Engineer: How does a nanobody grip a patch that mixes acidic side chains, exposed backbone and scattered hydrophobic groups? The target is a bacterial TnsA endonuclease N-terminal domain-containing protein.

Target: MVINFFAEQCQSQTNQIKFGICDDPSPSKHPAYIDKENSHKWIAIVENNQGIAVVFTAIDNCIEILRPDGKMSSRCDCMLTYDSKIIFVELKERNYKNSEWIEDGDRQLRKTIEVFKHNYDLTDYKSKKAYIANRKKPHFQYSHKERMQKFRNDTGVRLSIENIIRIP

Starting nanobody: EVQLVESGGGLVQAGGSLGLSCSASGLILGRPATGWYRQAPGKQREFVARINQPGLTRYADTVKGRFTISRDNAKNTVYLQMNSLKPEDTAVYYCSSKAGYEGRYWGQGTLVTVSS

The predicted pose of the binder on its target:
Amino acid sequence: MVINFFAEQCQSQTNQIKFGICDDPSPSKHPAYIDKENSHKWIAIVENNQGIAVVFTAIDNCIEILRPDGKMSSRCDCMLTYDSKIIFVELKERNYKNSEWIEDGDRQLRKTIEVFKHNYDLTDYKSKKAYIANRKKPHFQYSHKERMQKFRNDTGVRLSIENIIRIP
Amino acid sequence: EVQLVESGGGLVQAGGSLGLSCSASGLILGRPATGWYRQAPGKQREFVARINQPGLTRYADTVKGRFTISRDNAKNTVYLQMNSLKPEDTAVYYCSSKAGYEGRYWGQGTLVTVSS
């Protein structure tokens, strides 16, 4: 089955210089969304200093991704696309002393990228990045050359673990 | 059942133009990566052109500027417009599309012959 990662009902667009990516913590699961007014809700911060038109696509809770056995696939929260570039984003609200959130985010991003490659040719993008952003660590700086190199070697995508996403 | 069908192949003089079409049943073309490959006698199949949603295109260096890939969602069809054809473009042209976990589907091919 072909998965449409560009379903219009899951997309929104902005050229704001700065905006946030949010995921509301409610009993009902809703897709992630972008916001320009309530910075206290932002899990990830997007710095778009050139005001480039950016397409936001909600993935989790919007795009149905099933495994061949009919069960739901692990997936990241959303992605950003602009100028033939793509950024996959996983949002976390976990305590940093438990490194489980990094492993979970890594797995969710890897699975999403794998499914994307079954439907699209990722090599056609000029830049391919992934972010794990944690609201509980808004200034977290994480340098992990072995993880980043392995992620790049396995997926072709450059991983960052930080909550500020810089465009371009 | 997924089927891809190419059409528009034929004989054309060098410098001429020819348009190929790929239509499908059981698959929406252009949502997944859909493209054209070709195989000349005695040679390996080679990439020609590819289109992705949202319209991102890629071309082999040997065809850039001469060939244009496009799609028509209403007709579920992907096109390859070939201009300034050369004898080296002679090949069987195959349409191909990714289909998620099912892998990749191929058409049966359409022959393009470019005479000098």

Analyst: It has to replace water at the polar groups while fitting closely around the rest. Every structure and binding outcome here is an in silico prediction rather than a measurement. Numbering runs sequentially along each chain, without an antibody scheme. Swaps are always in the binder, and each mutant is compared with the reference, the best design so far.

Engineer: What does K98E do, in CDR3?

Analyst: K98 hydrogen-bonds to the backbone of target K117 and Y120 and rests against H118 and N119. The mutant underperforms badly in silico, with no reliable docking. Glutamate cannot donate those bonds, and it probably clashes in charge with the target's nearby D121.

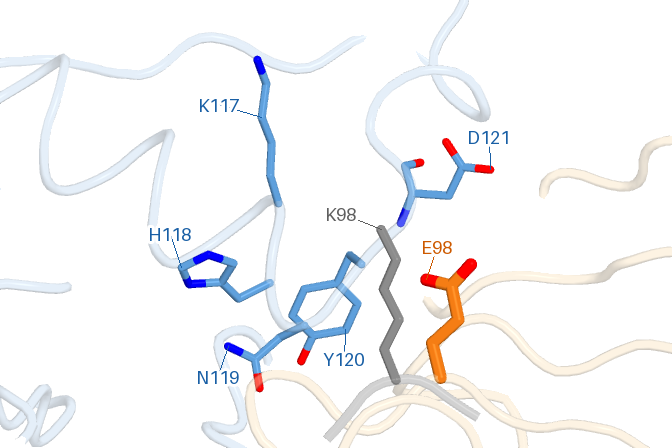
K98E beside target K117 through D121, with the old side chain gray, the new one orange and the target blue. Dashes in these pictures mark polar contacts in a single prediction; the discussion ignores those that don't recur across predictions.

Engineer: And L29S, in CDR1?

Analyst: L29 has no lasting contact with the target. The mutant outperforms the start in silico and becomes the reference. S29 only grazes target V2, but binder N52 gains packing and a backbone hydrogen bond at target D121, and K98 packs against Y120. Binder R31 and P32 lose N4 and N119, respectively. The benefit seems indirect, perhaps from the loop resettling.

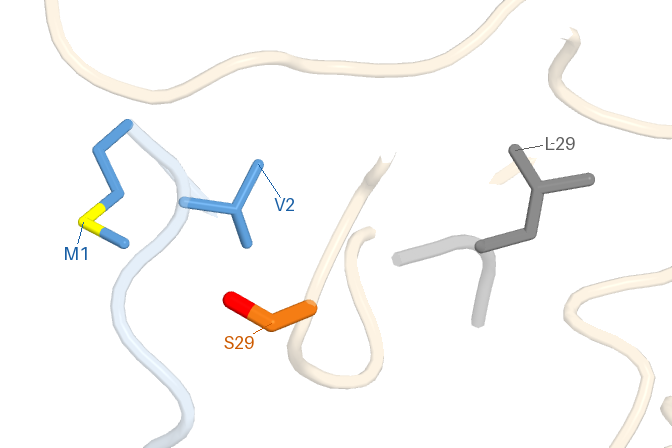
L29S near target M1 and V2, with the old binder laid onto the new pose.

Engineer: What about L56I/K98H?

Analyst: L56, in CDR2, lies against target S84, D124 and Y125, while K98 still holds the target backbone. In silico, this pair underperforms the reference. I56 keeps the same partners. H98 gives up the backbone bonds and the packing on H118 and Y120 for a bond to D121, and binder N52 stops packing on D121. That may be a poor trade, though the swaps aren't separated.

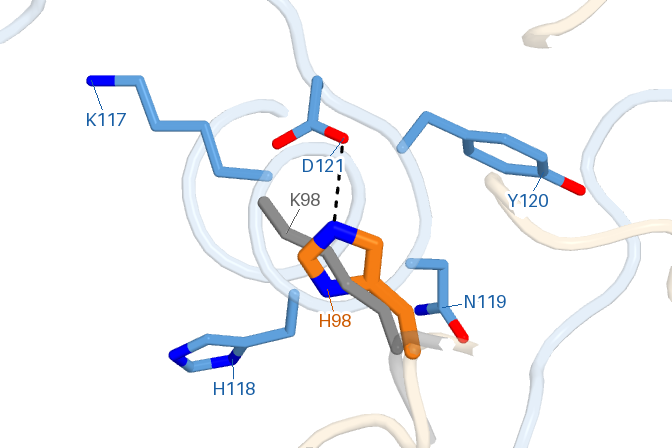
K98H with target K117 through D121.

Engineer: How does G100F fare?

Analyst: G100, in CDR3, makes a backbone-to-backbone hydrogen bond with target H118. The mutant underperforms by a wide margin in silico and finds no convincing pose. Such a close approach probably leaves no room for a ring.

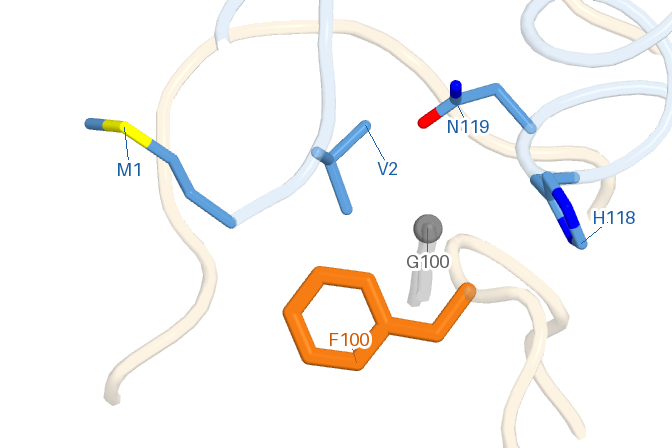
G100F overlaid on the earlier pose, near target M1, V2, H118 and N119.

Engineer: Suppose we take N52R/E102Y?

Analyst: N52, in CDR2, bonds to target D124 and the backbone of D121, whereas E102, in CDR3, just brushes M1. Together they underperform severely in silico, leaving the placement uncertain. Arginine may be too long for asparagine's niche despite its suitable charge, but the tyrosine could also be responsible.

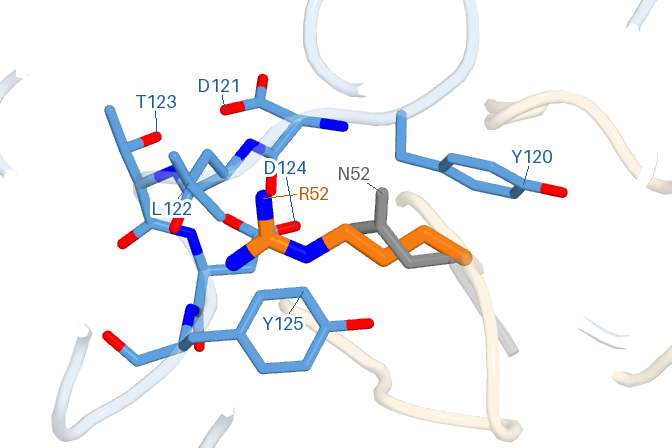
N52R overlaid on the earlier pose, beside target Y120 through Y125.

Engineer: What happens with A33G/L56I/K98H?

Analyst: A33, in CDR1, pairs its backbone with target N119 and packs against Y120; L56 and K98 sit as before. This mutant greatly outperforms the reference in silico and replaces it. G33 keeps the backbone bond but no longer packs on Y120. H98 now lies against H118, N119 and Y120 while bonding to D121, and I56 keeps its partners. Binder N52 adds a bond to D121 and packing on Y125, and Q53 bonds to target N4.

Only A33G distinguishes this from L56I/K98H, so it earns the credit in this background. Removing the methyl plausibly lets its neighbors settle around Y120.

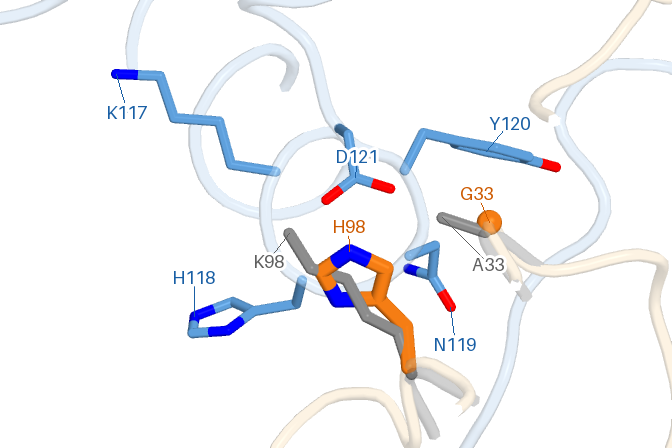
K98H and A33G with target K117 through D121.

Engineer: And P32R, next door?

Analyst: P32 sits against target V2. The swap underperforms heavily in silico, with no dependable binding arrangement. Proline likely supplies both a small nonpolar contact and stiffness beside the backbone bond at binder position 33, and arginine preserves neither.

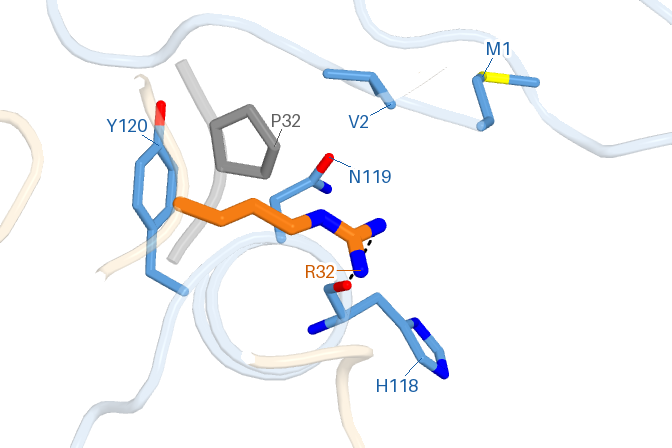
P32R near target M1, V2 and H118 through Y120.

Engineer: What does A99T do?

Analyst: A99, in CDR3, lightly touches target M1, V2 and H118. In silico the mutant falls far short, underperforming with no settled pose. Such faint contacts don't explain it, though a branched side chain might crowd the loop.

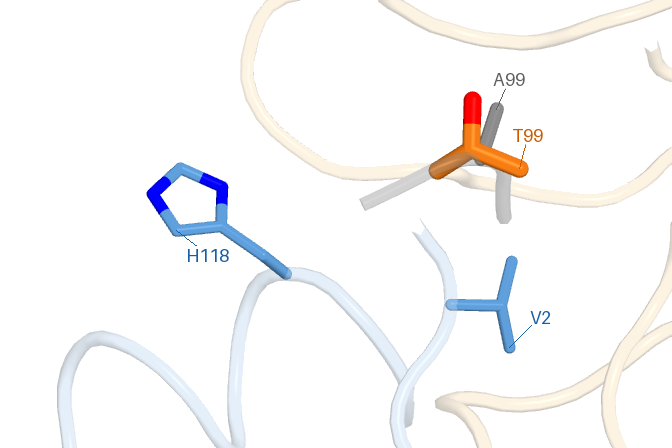
A99T overlaid on the earlier pose, near target V2 and H118.

Engineer: How about R31I/H98Y/Y101D?

Analyst: R31 skims target N4, E8 and Y120. H98 bonds to D121 and packs along H118 to Y120, and Y101, in CDR3, leans on P68 and H118. The trio underperforms sharply in silico and cannot be placed reliably. Extra bulk at 98 or a charge replacing the ring at 101 could be costly, but no swap is isolated.

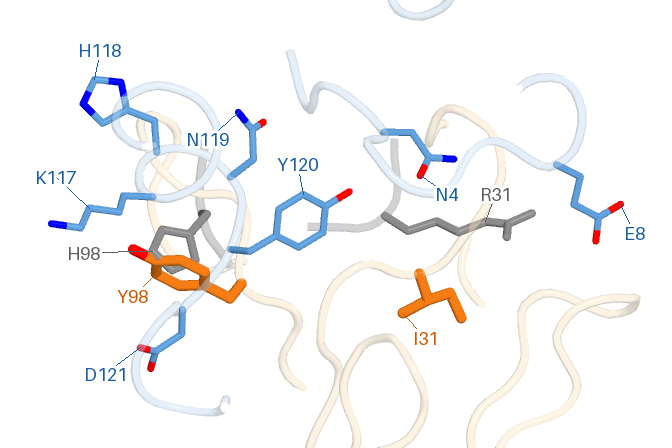
H98Y and R31I with target N4, E8 and K117 through D121.

Engineer: And G55D/Y101F?

Analyst: G55, in CDR2, has no stable target partner, and Y101 meets P68 and H118. The pair outperforms the reference in silico, so both swaps carry forward. D55 still makes no lasting contact, while F101 adds target I3, R67 and V115. Without the hydroxyl, the ring probably fits this largely nonpolar pocket better, although D55 may contribute indirectly.

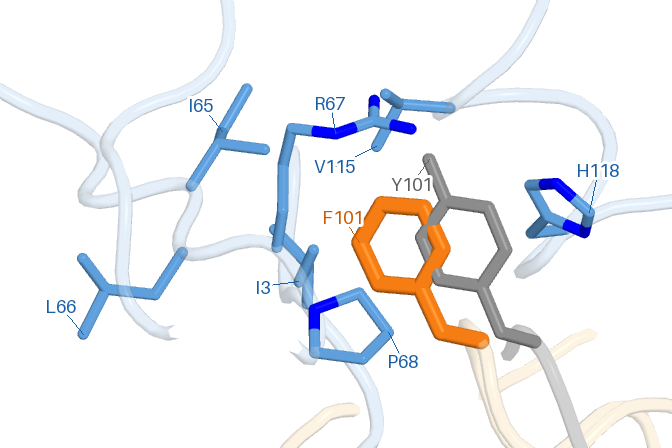
Y101F among target I3, R67, P68, V115 and H118.

Engineer: What comes of H98V?

Analyst: H98 still spans target H118 to Y120 and bonds to D121. Valine underperforms it by a long way in silico. V98 keeps only H118 and N119, and binder F101 loses target I3. The position appears to need both reach and a hydrogen-bond donor.

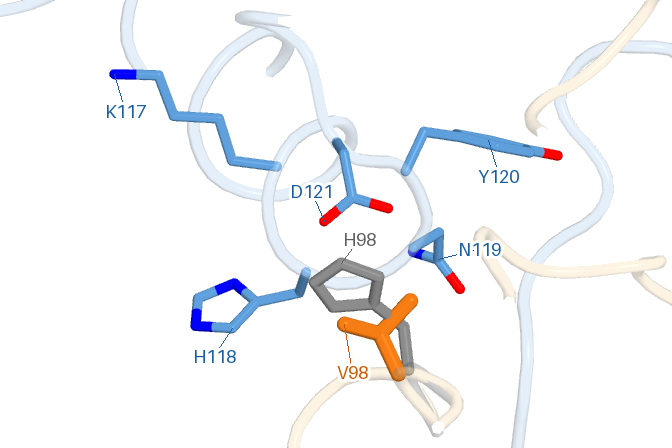
H98V beside target K117 through D121.

Engineer: And I28V/R50K/P54T?

Analyst: I28, in CDR1, grazes target V2. In CDR2, R50 forms salt bridges with D121 and D124, and P54 rests on F6. The mutant underperforms markedly in silico, without a trustworthy pose. Lysine may bridge two carboxylates less well than arginine, but the other swaps could matter too.

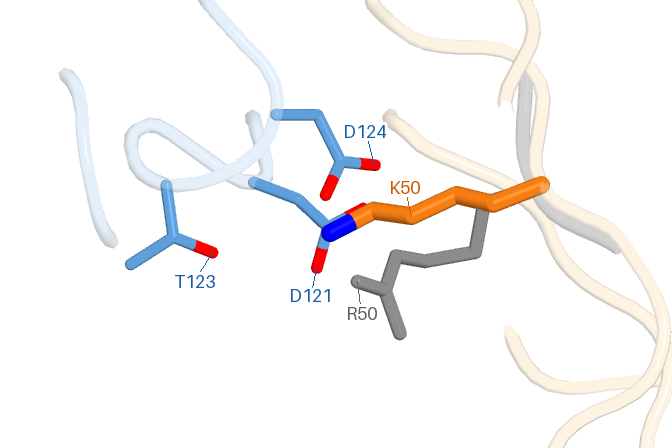
R50K overlaid on the earlier pose, near target D121, T123 and D124.

Engineer: What about Q53L/R58L/F101R?

Analyst: Q53, in CDR2, hydrogen-bonds with target N4, Y120 and Y125 and packs against F6 and Y120. R58 lies against D124, and F101 fills its pocket. In silico this combination underperforms drastically, and its docking is unresolved. The likely problem is removing polar groups from a polar face while putting charge into a nonpolar pocket, though individual blame is unclear.

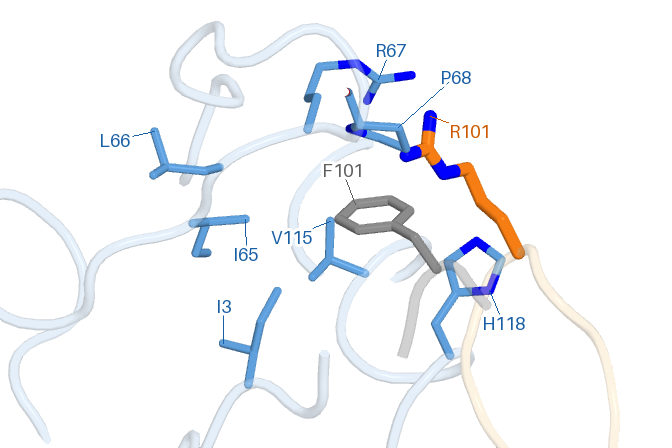
F101R overlaid on the earlier pose, among target I3, R67, P68, V115 and H118.

Engineer: How does G100Y compare?

Analyst: G100 still pairs with the backbone of target H118. Tyrosine underperforms badly in silico, yielding no credible pose. As with phenylalanine, lack of space is the likely cause.

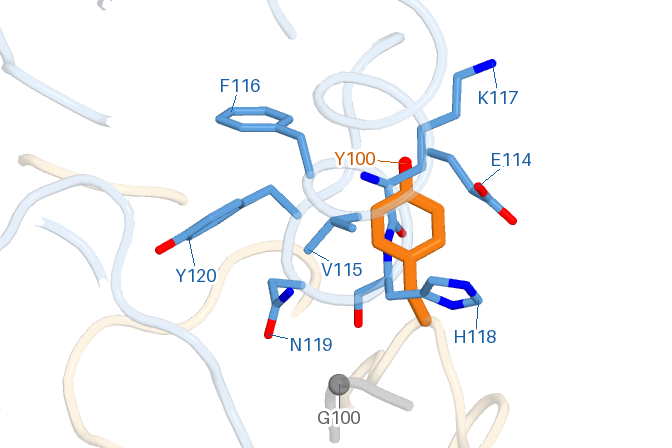
G100Y overlaid on the earlier pose, beside target E114 through Y120.

Engineer: And G100R/F101I?

Analyst: G100 provides that same bond, and F101 touches target I3, R67, P68, V115 and H118. The mutant substantially underperforms in silico, with no well-defined complex. That fits crowding at 100, so it says little about isoleucine alone.

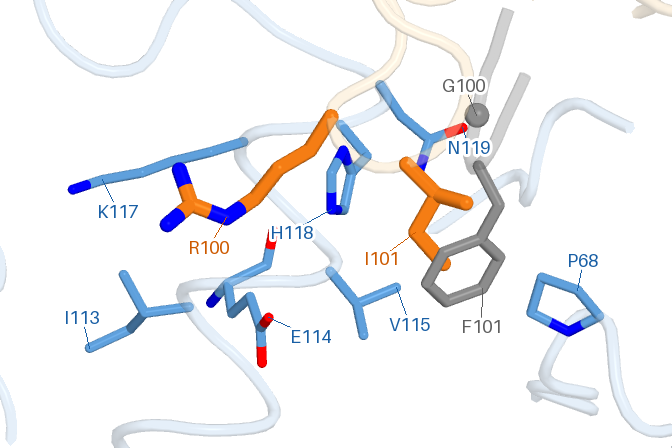
F101I and G100R overlaid on the earlier pose, near target P68, V115, H118 and N119.

Engineer: What does S29L/G33A/F101Y do?

Analyst: S29 makes no persistent contact, G33 bonds to target N119, and F101 occupies the pocket. Restoring these starting residues gives a mutant that underperforms greatly in silico. L29 stays out of contact, A33 packs against Y120 again, and Y101 retains just P68 and H118. Binder R31 regains target N4, but N52 loses its packing on Y120 and D121 and a bond to D121. This agrees with the earlier inferences without separating the swaps.

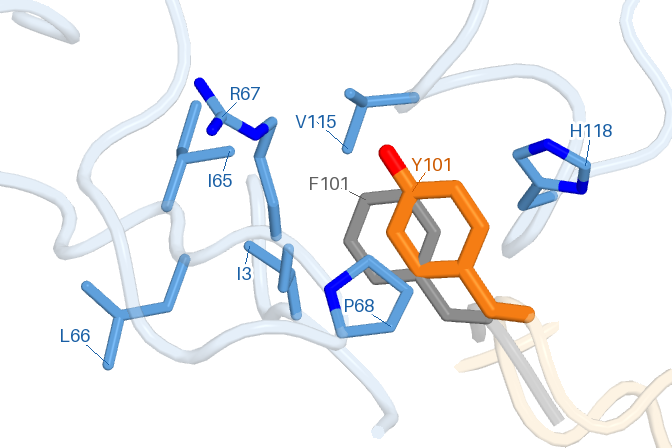
F101Y among target I3, R67, P68, V115 and H118.

Engineer: Which design comes out best overall?

Analyst: The one carrying L29S/A33G/G55D/L56I/K98H/Y101F. It far outperforms the start in silico, and its interface is predicted with confidence.

Final nanobody: EVQLVESGGGLVQAGGSLGLSCSASGLISGRPGTGWYRQAPGKQREFVARINQPDITRYADTVKGRFTISRDNAKNTVYLQMNSLKPEDTAVYYCSSHAGFEGRYWGQGTLVTVSS

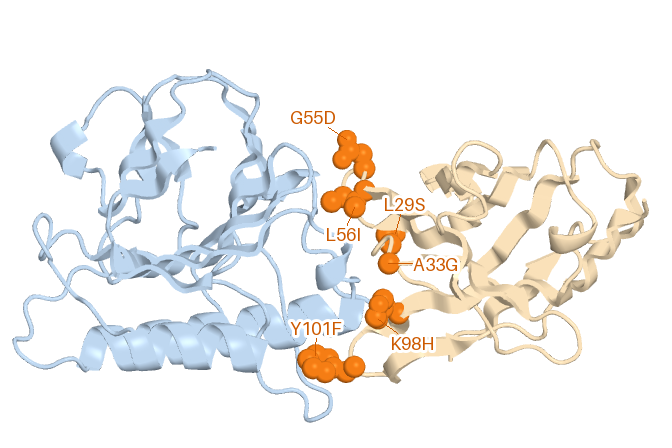
The final complex, with the target pale blue, the binder pale orange and side chains that differ from the start as orange spheres.

Engineer: So what does this target want from a binder?

Analyst: The predictions favor glycines at binder positions 33 and 100, pairing backbones with target N119 and H118. They favor donors and positive charges around target D121 and D124: R50, N52, H98 alongside G33, and R104, which forms a salt bridge with D121. Binder Q53 adds hydrogen bonds to target N4 and Y120.

For packing, they favor phenylalanine at 101 in the pocket by target I3, P68 and V115, prolines at 32 and 54 against V2 and F6, and an aliphatic side chain at 56 against Y125. Serine at 29 seems to help indirectly. They disfavor added bulk at 99 or 100, arginine at 32, an acidic or short nonpolar residue at 98, and, less certainly, charge at 101.